The target is a response regulatory domain-containing protein from Jannaschia.

Target sequence: MIKTSAHAATAPLSDRIARDDRPVVLTVGFTLQRGREATAAWDDFRAEVAQSQAQAVAKMFVLRPAVVLIDLGLTDGSPLAVADFVSFRHPKARVIFVSDTAMFSDGSLFQHCANVHAHVARGMAEPDMVALIAHHAKAELQRR

Starting binder, an 80-residue minibinder: QELSLKELRKLFGFYMDYWEFILRRIEDEEELKRFARHMLRQFRRLYREVYFNNDDDSPEGRKLRAEIEEMIEEAEEILE

Modelled complex:
């Protein structure tokens, strides 16, 4: 019995399995490190990395991130310019700033960033950081 | 809470770099106009921040305002 080929509306099984519908999380200026702790929160999103403003912008033209984490210590570009581009290109995305110290209110930085949802210390425990990311990724996905 | 003139100069520099980078990547006319309108708002905000940064009209402040004005004009020309 010869099977009819799939039409354009039907994907092969291998394409469905290879496709990942999880929300994209983009980190800018740092990489999320998966530790020994196996938490389910890591399964709630796909991580992407940009190491500069230019890489982040280029990736955001082709990716639709739900959450963008931006290192305030970014040396190749401006974290404020990255956040501004997120607000322009992906206005529903949730921006999280990451710094070396506990979050401090700096009104000057945040005047340019309408989409900022959190400020976290880089030293935040990995399970807590990943849980926060997964929370915001789910929240963004639900508001689509 | 105010950025210093040094911080505003640095921020303007990064906005200029990202303006040039994005302009080269947008080919759709309507998206280009949306970006120009968005950047016009940002350049006007930066201009006001420099203008009201302190009451002294320093050479550095005057030069920065003039450079921001050139970018405002560039963005306005795209929107014509």
């Amino acid at each position: 019995m010869i099977k009819t080929s799939a039409h354009a509306a039907t994907a092969p099984l291998s394409d469905r399995i290879a496709r990942d519908d999880r929300p994209v999380v983009l980190t800018v200026g740092f990489t999320l490190q998966r530790g020994r702790e196996a938490t389910a929160a890591w399964d709630d999103f796909r991580a992407e990395v940009a190491q500069s403003q230019a890489q982040a912008v280029a990736k955001m033209f082709v990716l639709r991130p739900a959450v963008v984490l931006i290192d305030l210590g970014l040396t190749d570009g401006s974290p404020l310019a990255v956040a501004d581009f997120v607000s322009f290109r992906h206005p529903k995305a949730r921006v999280i700033f990451v710094s070396d110290t506990a979050m401090f209110s700096d009104g000057s930085l945040f005047q340019h960033c309408a989409n900022v949802h959190a400020h976290v210390a880089r030293g935040m425990a990995e399970p807590d950081m990943v849980a926060l990311i997964a929370h915001h990724a789910k929240a963004e996905l639900q508001r689509r | 809470q105010e950025l210093s003139l040094k911080e505003l100069r640095k921020l303007f520099g990064f906005y200029m770099d990202y303006w040039e980078f994005i302009l080269r990547r947008i080919e759709d006319e309507e998206e280009l106009k949306r970006f120009a309108r968005h950047m016009l708002r940002q350049f006007r905000r930066l201009y006001r921040e420099v203008y009201f940064n302190n009451d002294d009209d320093s050479p550095e402040g005057r030069k920065l305002r003039a450079e921001i004005e050139e970018m405002i004009e560039e963005a306005e020309e795209i929107l014509e």

Nothing here is measured: every structure and every effect on binding is a model's prediction.

Problem: The starting binder has no reliable pose, so Q42 in its second helix has no known contacts. Could changing Q to I at position 42 cost it predicted grip?

Solution: No, the modelled grip tightens greatly, and this variant becomes the baseline. I42 rests against target D84. A compact, nonpolar side chain may help seat the helix.

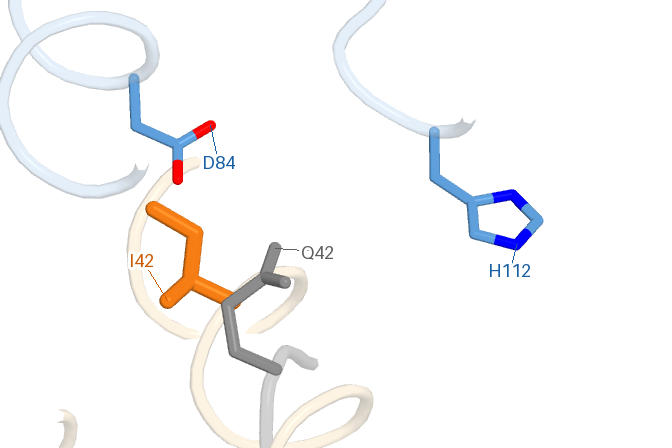
Q to I at position 42 near target D84 and H112, with the old side chain gray, the new one orange and target residues blue. Throughout, dashed lines are the polar contacts of just the one model drawn; some don't hold up in repeat predictions, and the text doesn't count them.

Problem: F14, in the first helix, lies against target G77 and S78 and hydrogen-bonds through its backbone to target Q53. Third-helix E74 has no lasting contact. Would F to L at position 14 plus E to M at 74 be a step backward?

Solution: Yes, predicted binding worsens sharply. The binder cannot be placed reliably, and neither edit can be singled out.

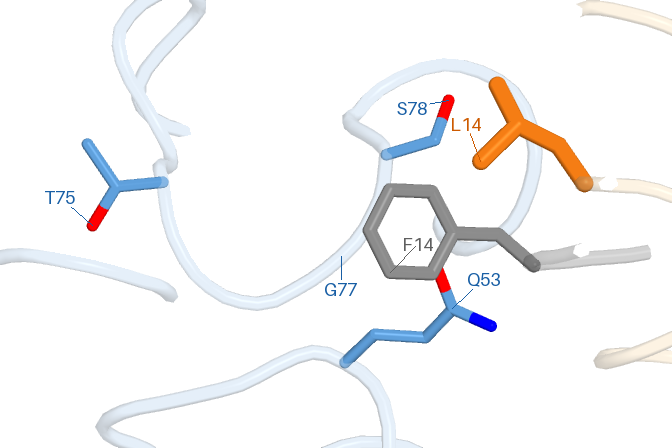
F to L at position 14, with target Q53, T75, G77 and S78.

Problem: Binder Q1 grazes target S108, while third-helix A66 has no stable contact. With Q to S at position 1 and A to G at 66, is the binder predicted to be less sticky?

Solution: No, it is modelled as stickier, and both edits join the baseline. Neither new residue keeps in touch with the target, so contacts do not explain the gain.

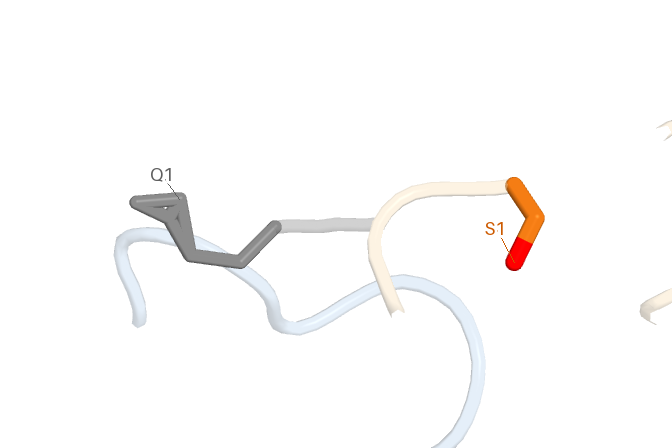
Q to S at position 1, with the old binder overlaid on the new pose.

Problem: In the first helix, F21 covers target V57, A58 and F61, and I22 meets target F61 and F85. Is F to Q at position 21 with I to L at 22 an upgrade or a downgrade?

Solution: A predicted upgrade, and the new baseline. Q21 touches target V57 and hydrogen-bonds to the backbone of target A54, while L22 keeps both aromatic partners. Binder Y15 gains contact with target L80, though binder H38 loses a hydrogen bond to target D84's backbone. A polar residue beside a nonpolar one may suit this patch, but the edits share the credit.

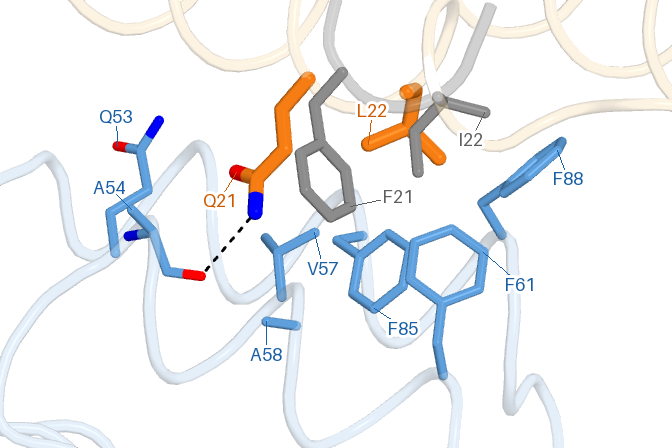
F to Q at position 21 and I to L at 22, with target A54, V57, F61 and F85.

Problem: Binder F14 still sits against target G77 and S78. Could F to S at position 14 loosen the grip?

Solution: No, the predicted grip stays about as before, and the baseline stands. S14 keeps those contacts and the backbone bond to target Q53, while binder Y18 gains target D84. The ring appears dispensable, perhaps because a backbone bond does not need it.

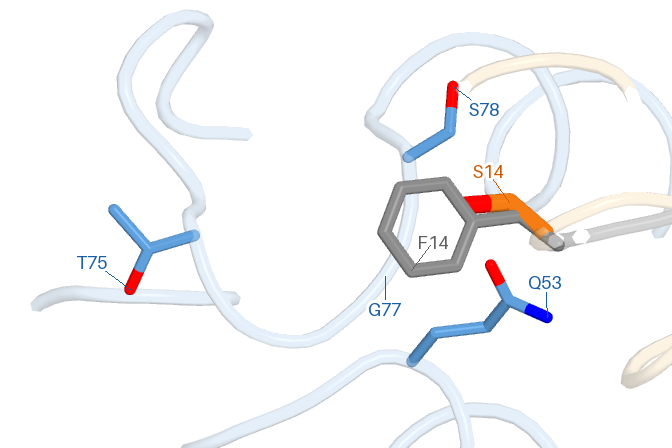
F to S at position 14, with target Q53, G77 and S78.

Problem: First-helix R25 lies along target A58 and F61. Would R to L at position 25 be a step backward?

Solution: Yes, predicted binding worsens. L25 keeps target F61 but loses A58, probably because leucine lacks arginine's reach.

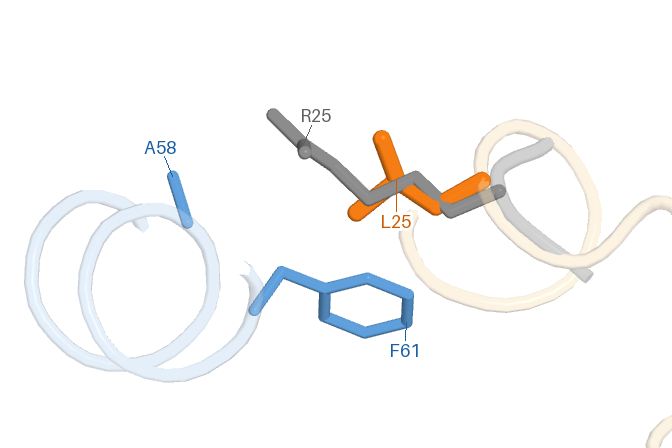
R to L at position 25, with target A58 and F61.

Problem: Binder F14 borders target G77 and S78, and second-helix H38 rests on target D84 and F88. Does F to D at position 14 with H to R at 38 make the binder less sticky?

Solution: Yes, far less sticky in the model. D14 keeps the old contacts, and R38 adds a salt bridge to target D84 and a hydrogen bond to target S87. However, binder Y15 and I42 lose D84, and binder E2 nears the like-charged target D106. Either edit could be responsible.

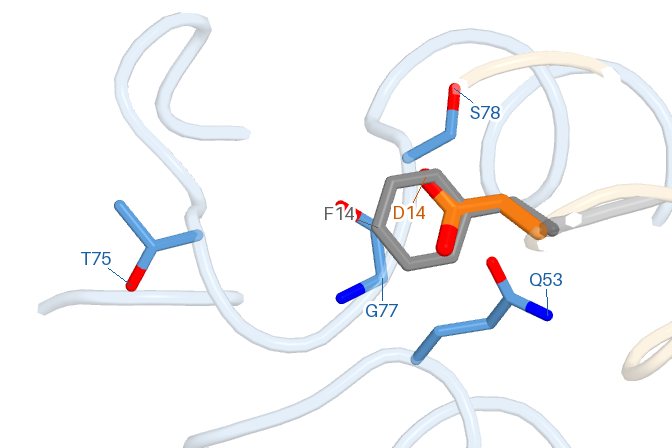
F to D at position 14, with target Q53, G77 and S78.

Problem: Binder F14 adjoins target G77 and S78, while second-helix R34 leans on target F88 and hydrogen-bonds to its backbone. Is F to R at position 14 with R to F at 34 an upgrade or a downgrade?

Solution: A large predicted downgrade, with no dependable pose. Phenylalanine cannot supply arginine's side-chain hydrogen bond, which may matter, but this variant does not separate the edits.

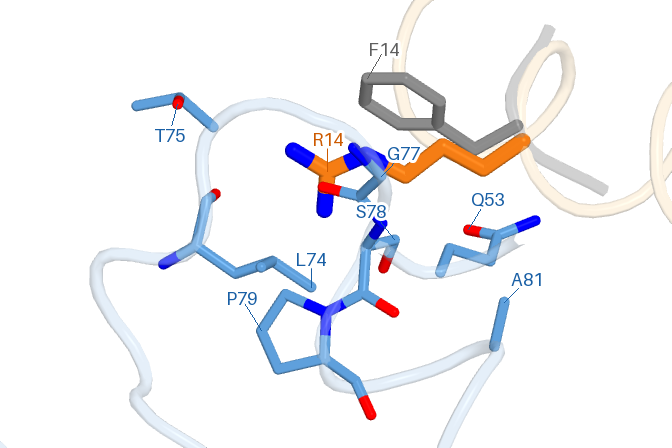
F to R at position 14, overlaid on the earlier pose near target Q53, G77 and S78.

Problem: Binder H38 touches target D84 and F88. Could H to R at position 38 alone cost some grip?

Solution: Yes, the predicted grip loosens greatly. R38 again bonds with target D84 and S87, and binder R45 bonds with target H112, but binder I42 again loses D84. The longer side chain may disturb packing that matters more than a salt bridge.

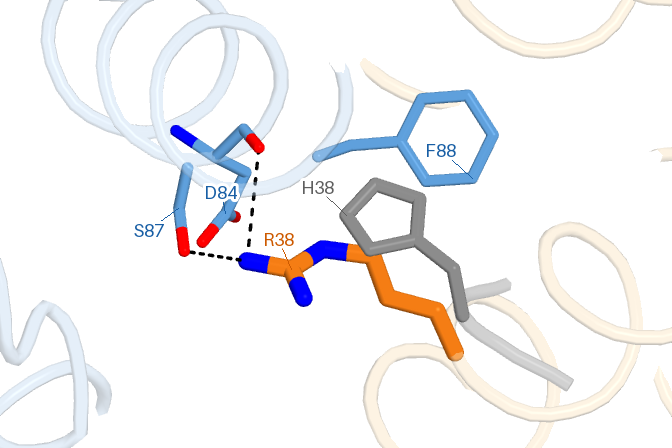
H to R at position 38, with target D84, S87 and F88.

Problem: In the second helix, E31 brushes target F88 and R89, and I42 contacts target D84. Would E to Q at position 31 plus I to L at 42 be a step backward?

Solution: Yes, predicted binding worsens severely, and the pose becomes uncertain. Isoleucine's branching or glutamate's charge may matter, but neither is isolated.

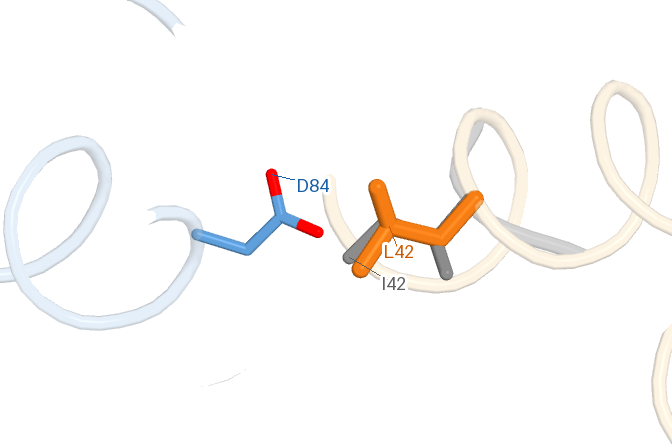
I to L at position 42, overlaid on the earlier pose beside target D84.

Problem: Binder F14 rests by target G77 and S78. With only F to D at position 14, is the binder less sticky?

Solution: No, it is predicted to be about equally sticky, and the baseline stays. D14 preserves those contacts and the backbone bond to target Q53. This points to R38 as the main problem when the two were paired.

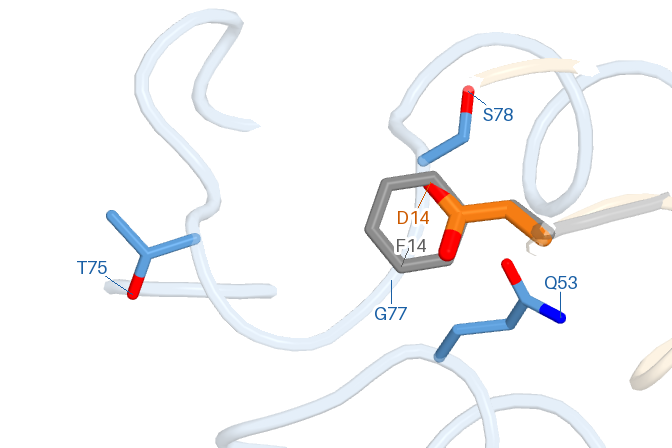
F to D at position 14, with target Q53, T75, G77 and S78.

Problem: First-helix Y18 meets target F85, and binder E31 skims target F88 and R89. Is Y to K at position 18 with E to V at 31 an upgrade or a downgrade?

Solution: A steep predicted downgrade, without a trustworthy pose. Lysine may suit the aromatic patch poorly, though both variants that remove E31 fare badly, so the cause stays open.

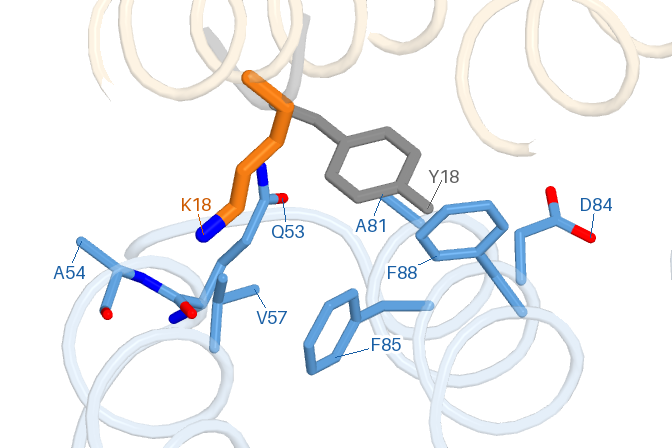
Y to K at position 18, overlaid on the earlier pose near target V57, A81 and F85.

Problem: Binder F14 flanks target G77 and S78, while binder Q21 touches target V57 and bonds to target A54's backbone. Could F to M at position 14 with Q to Y at 21 cost some grip?

Solution: Yes, the modelled grip loosens drastically, and no clear pose emerges. Position 14's tolerance of serine and aspartate casts suspicion on the bulky Y21, but methionine is untested alone.

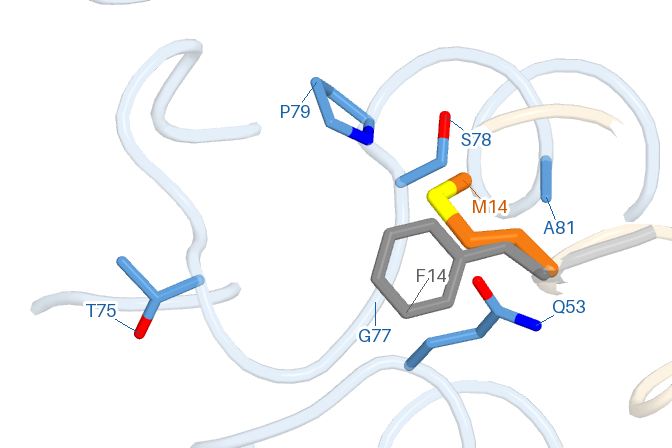
F to M at position 14, overlaid on the earlier pose near target Q53, G77 and S78.

Problem: Binder H38 sits against target D84 and F88. Would H to F at position 38 be a step backward?

Solution: Yes, predicted binding worsens. F38 keeps both partners, but the first helix's contacts shift: Y18 gains target Q53 and V57, while Y15 loses target L80 and Q21 loses target A54 and V57. Histidine's small, polar ring may fit better beside the aspartate.

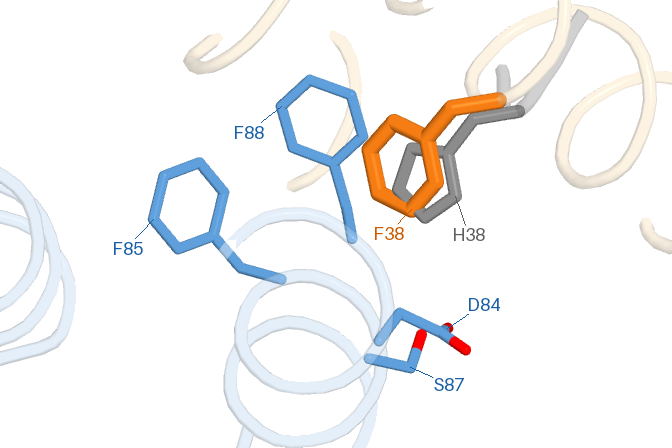
H to F at position 38, with target D84 and F88.

Problem: Binder R34 lies against target F88 and bonds to its backbone. With R to I at position 34, is the binder less sticky?

Solution: Yes, much less sticky by prediction. I34 only grazes target F88 and the hydrogen bond disappears, suggesting that this position needs length and a hydrogen-bond donor.

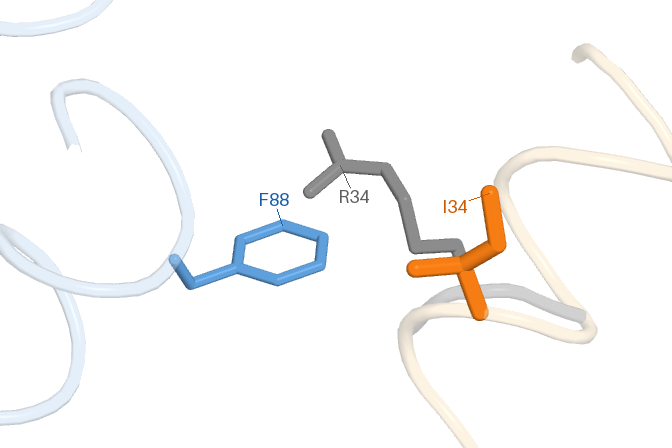
R to I at position 34, with target F88.

Problem: L3, in the binder's opening loop, touches target L109, and second-helix F35 touches target F88. Is L to Y at position 3 with F to M at 35 an upgrade or a downgrade?

Solution: A predicted upgrade, and both edits are kept. Y3 spans target G107 and L109 and hydrogen-bonds to target S108's backbone, while M35 retains F88. Binder Y18 gains target V57, A81 and a bond to F85's backbone, although binder Y15 and Q21 shed some contacts. Tyrosine's broader reach may help, but the credit is shared.

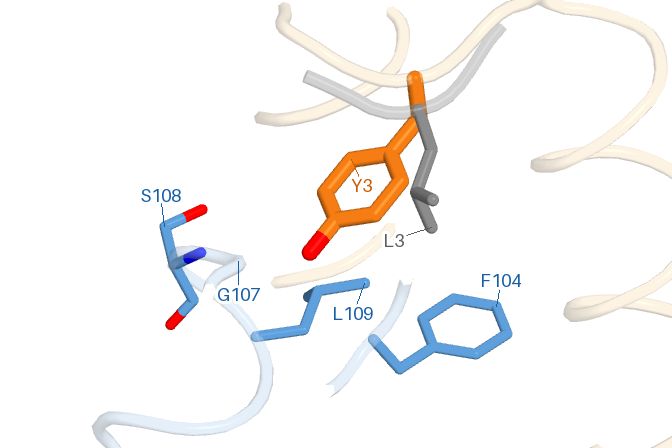
L to Y at position 3, with target G107, S108 and L109.

This baseline is the best design overall, with a confidently modelled interface and far better predicted binding than the start.

Final sequence: SEYSLKELRKLFGFYMDYWEQLLRRIEDEEELKRMARHMLRIFRRLYREVYFNNDDDSPEGRKLRGEIEEMIEEAEEILE

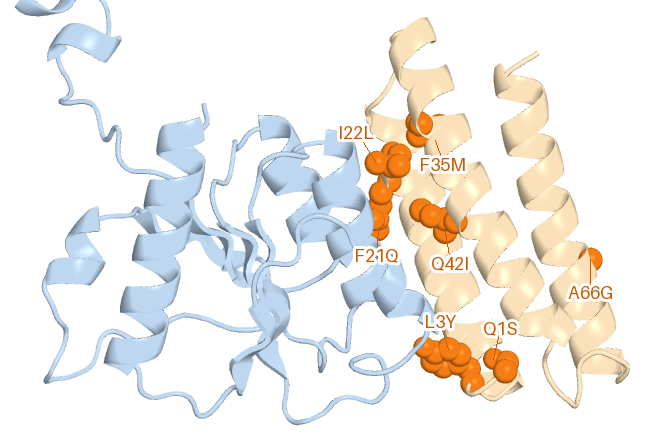
The final complex, with the target pale blue, the binder pale orange and side chains that differ from the start as orange spheres.

The predictions favor covering the target's nonpolar patch around V57, F61, L80, F85 and F88 with aromatic binder residues Y15 and Y18 and nonpolar L11, L22, I26 and M35. Around target D84, they favor compact I42 and H38, with binder R45 supplying a salt bridge. Long arginines suit binder positions 25 and 34. Polar Q21 bonds to target Q53, while binder E2, Y3 and E49 engage target S108 and its neighbors. Binder position 14 accepts small polar residues as well as phenylalanine.

The predictions argue against replacing R25 or R34 with shorter nonpolar residues, and against arginine or phenylalanine at binder position 38. Edits to binder Y18, E31, Q21 and I42 also warrant caution, though their losses appear only in paired edits.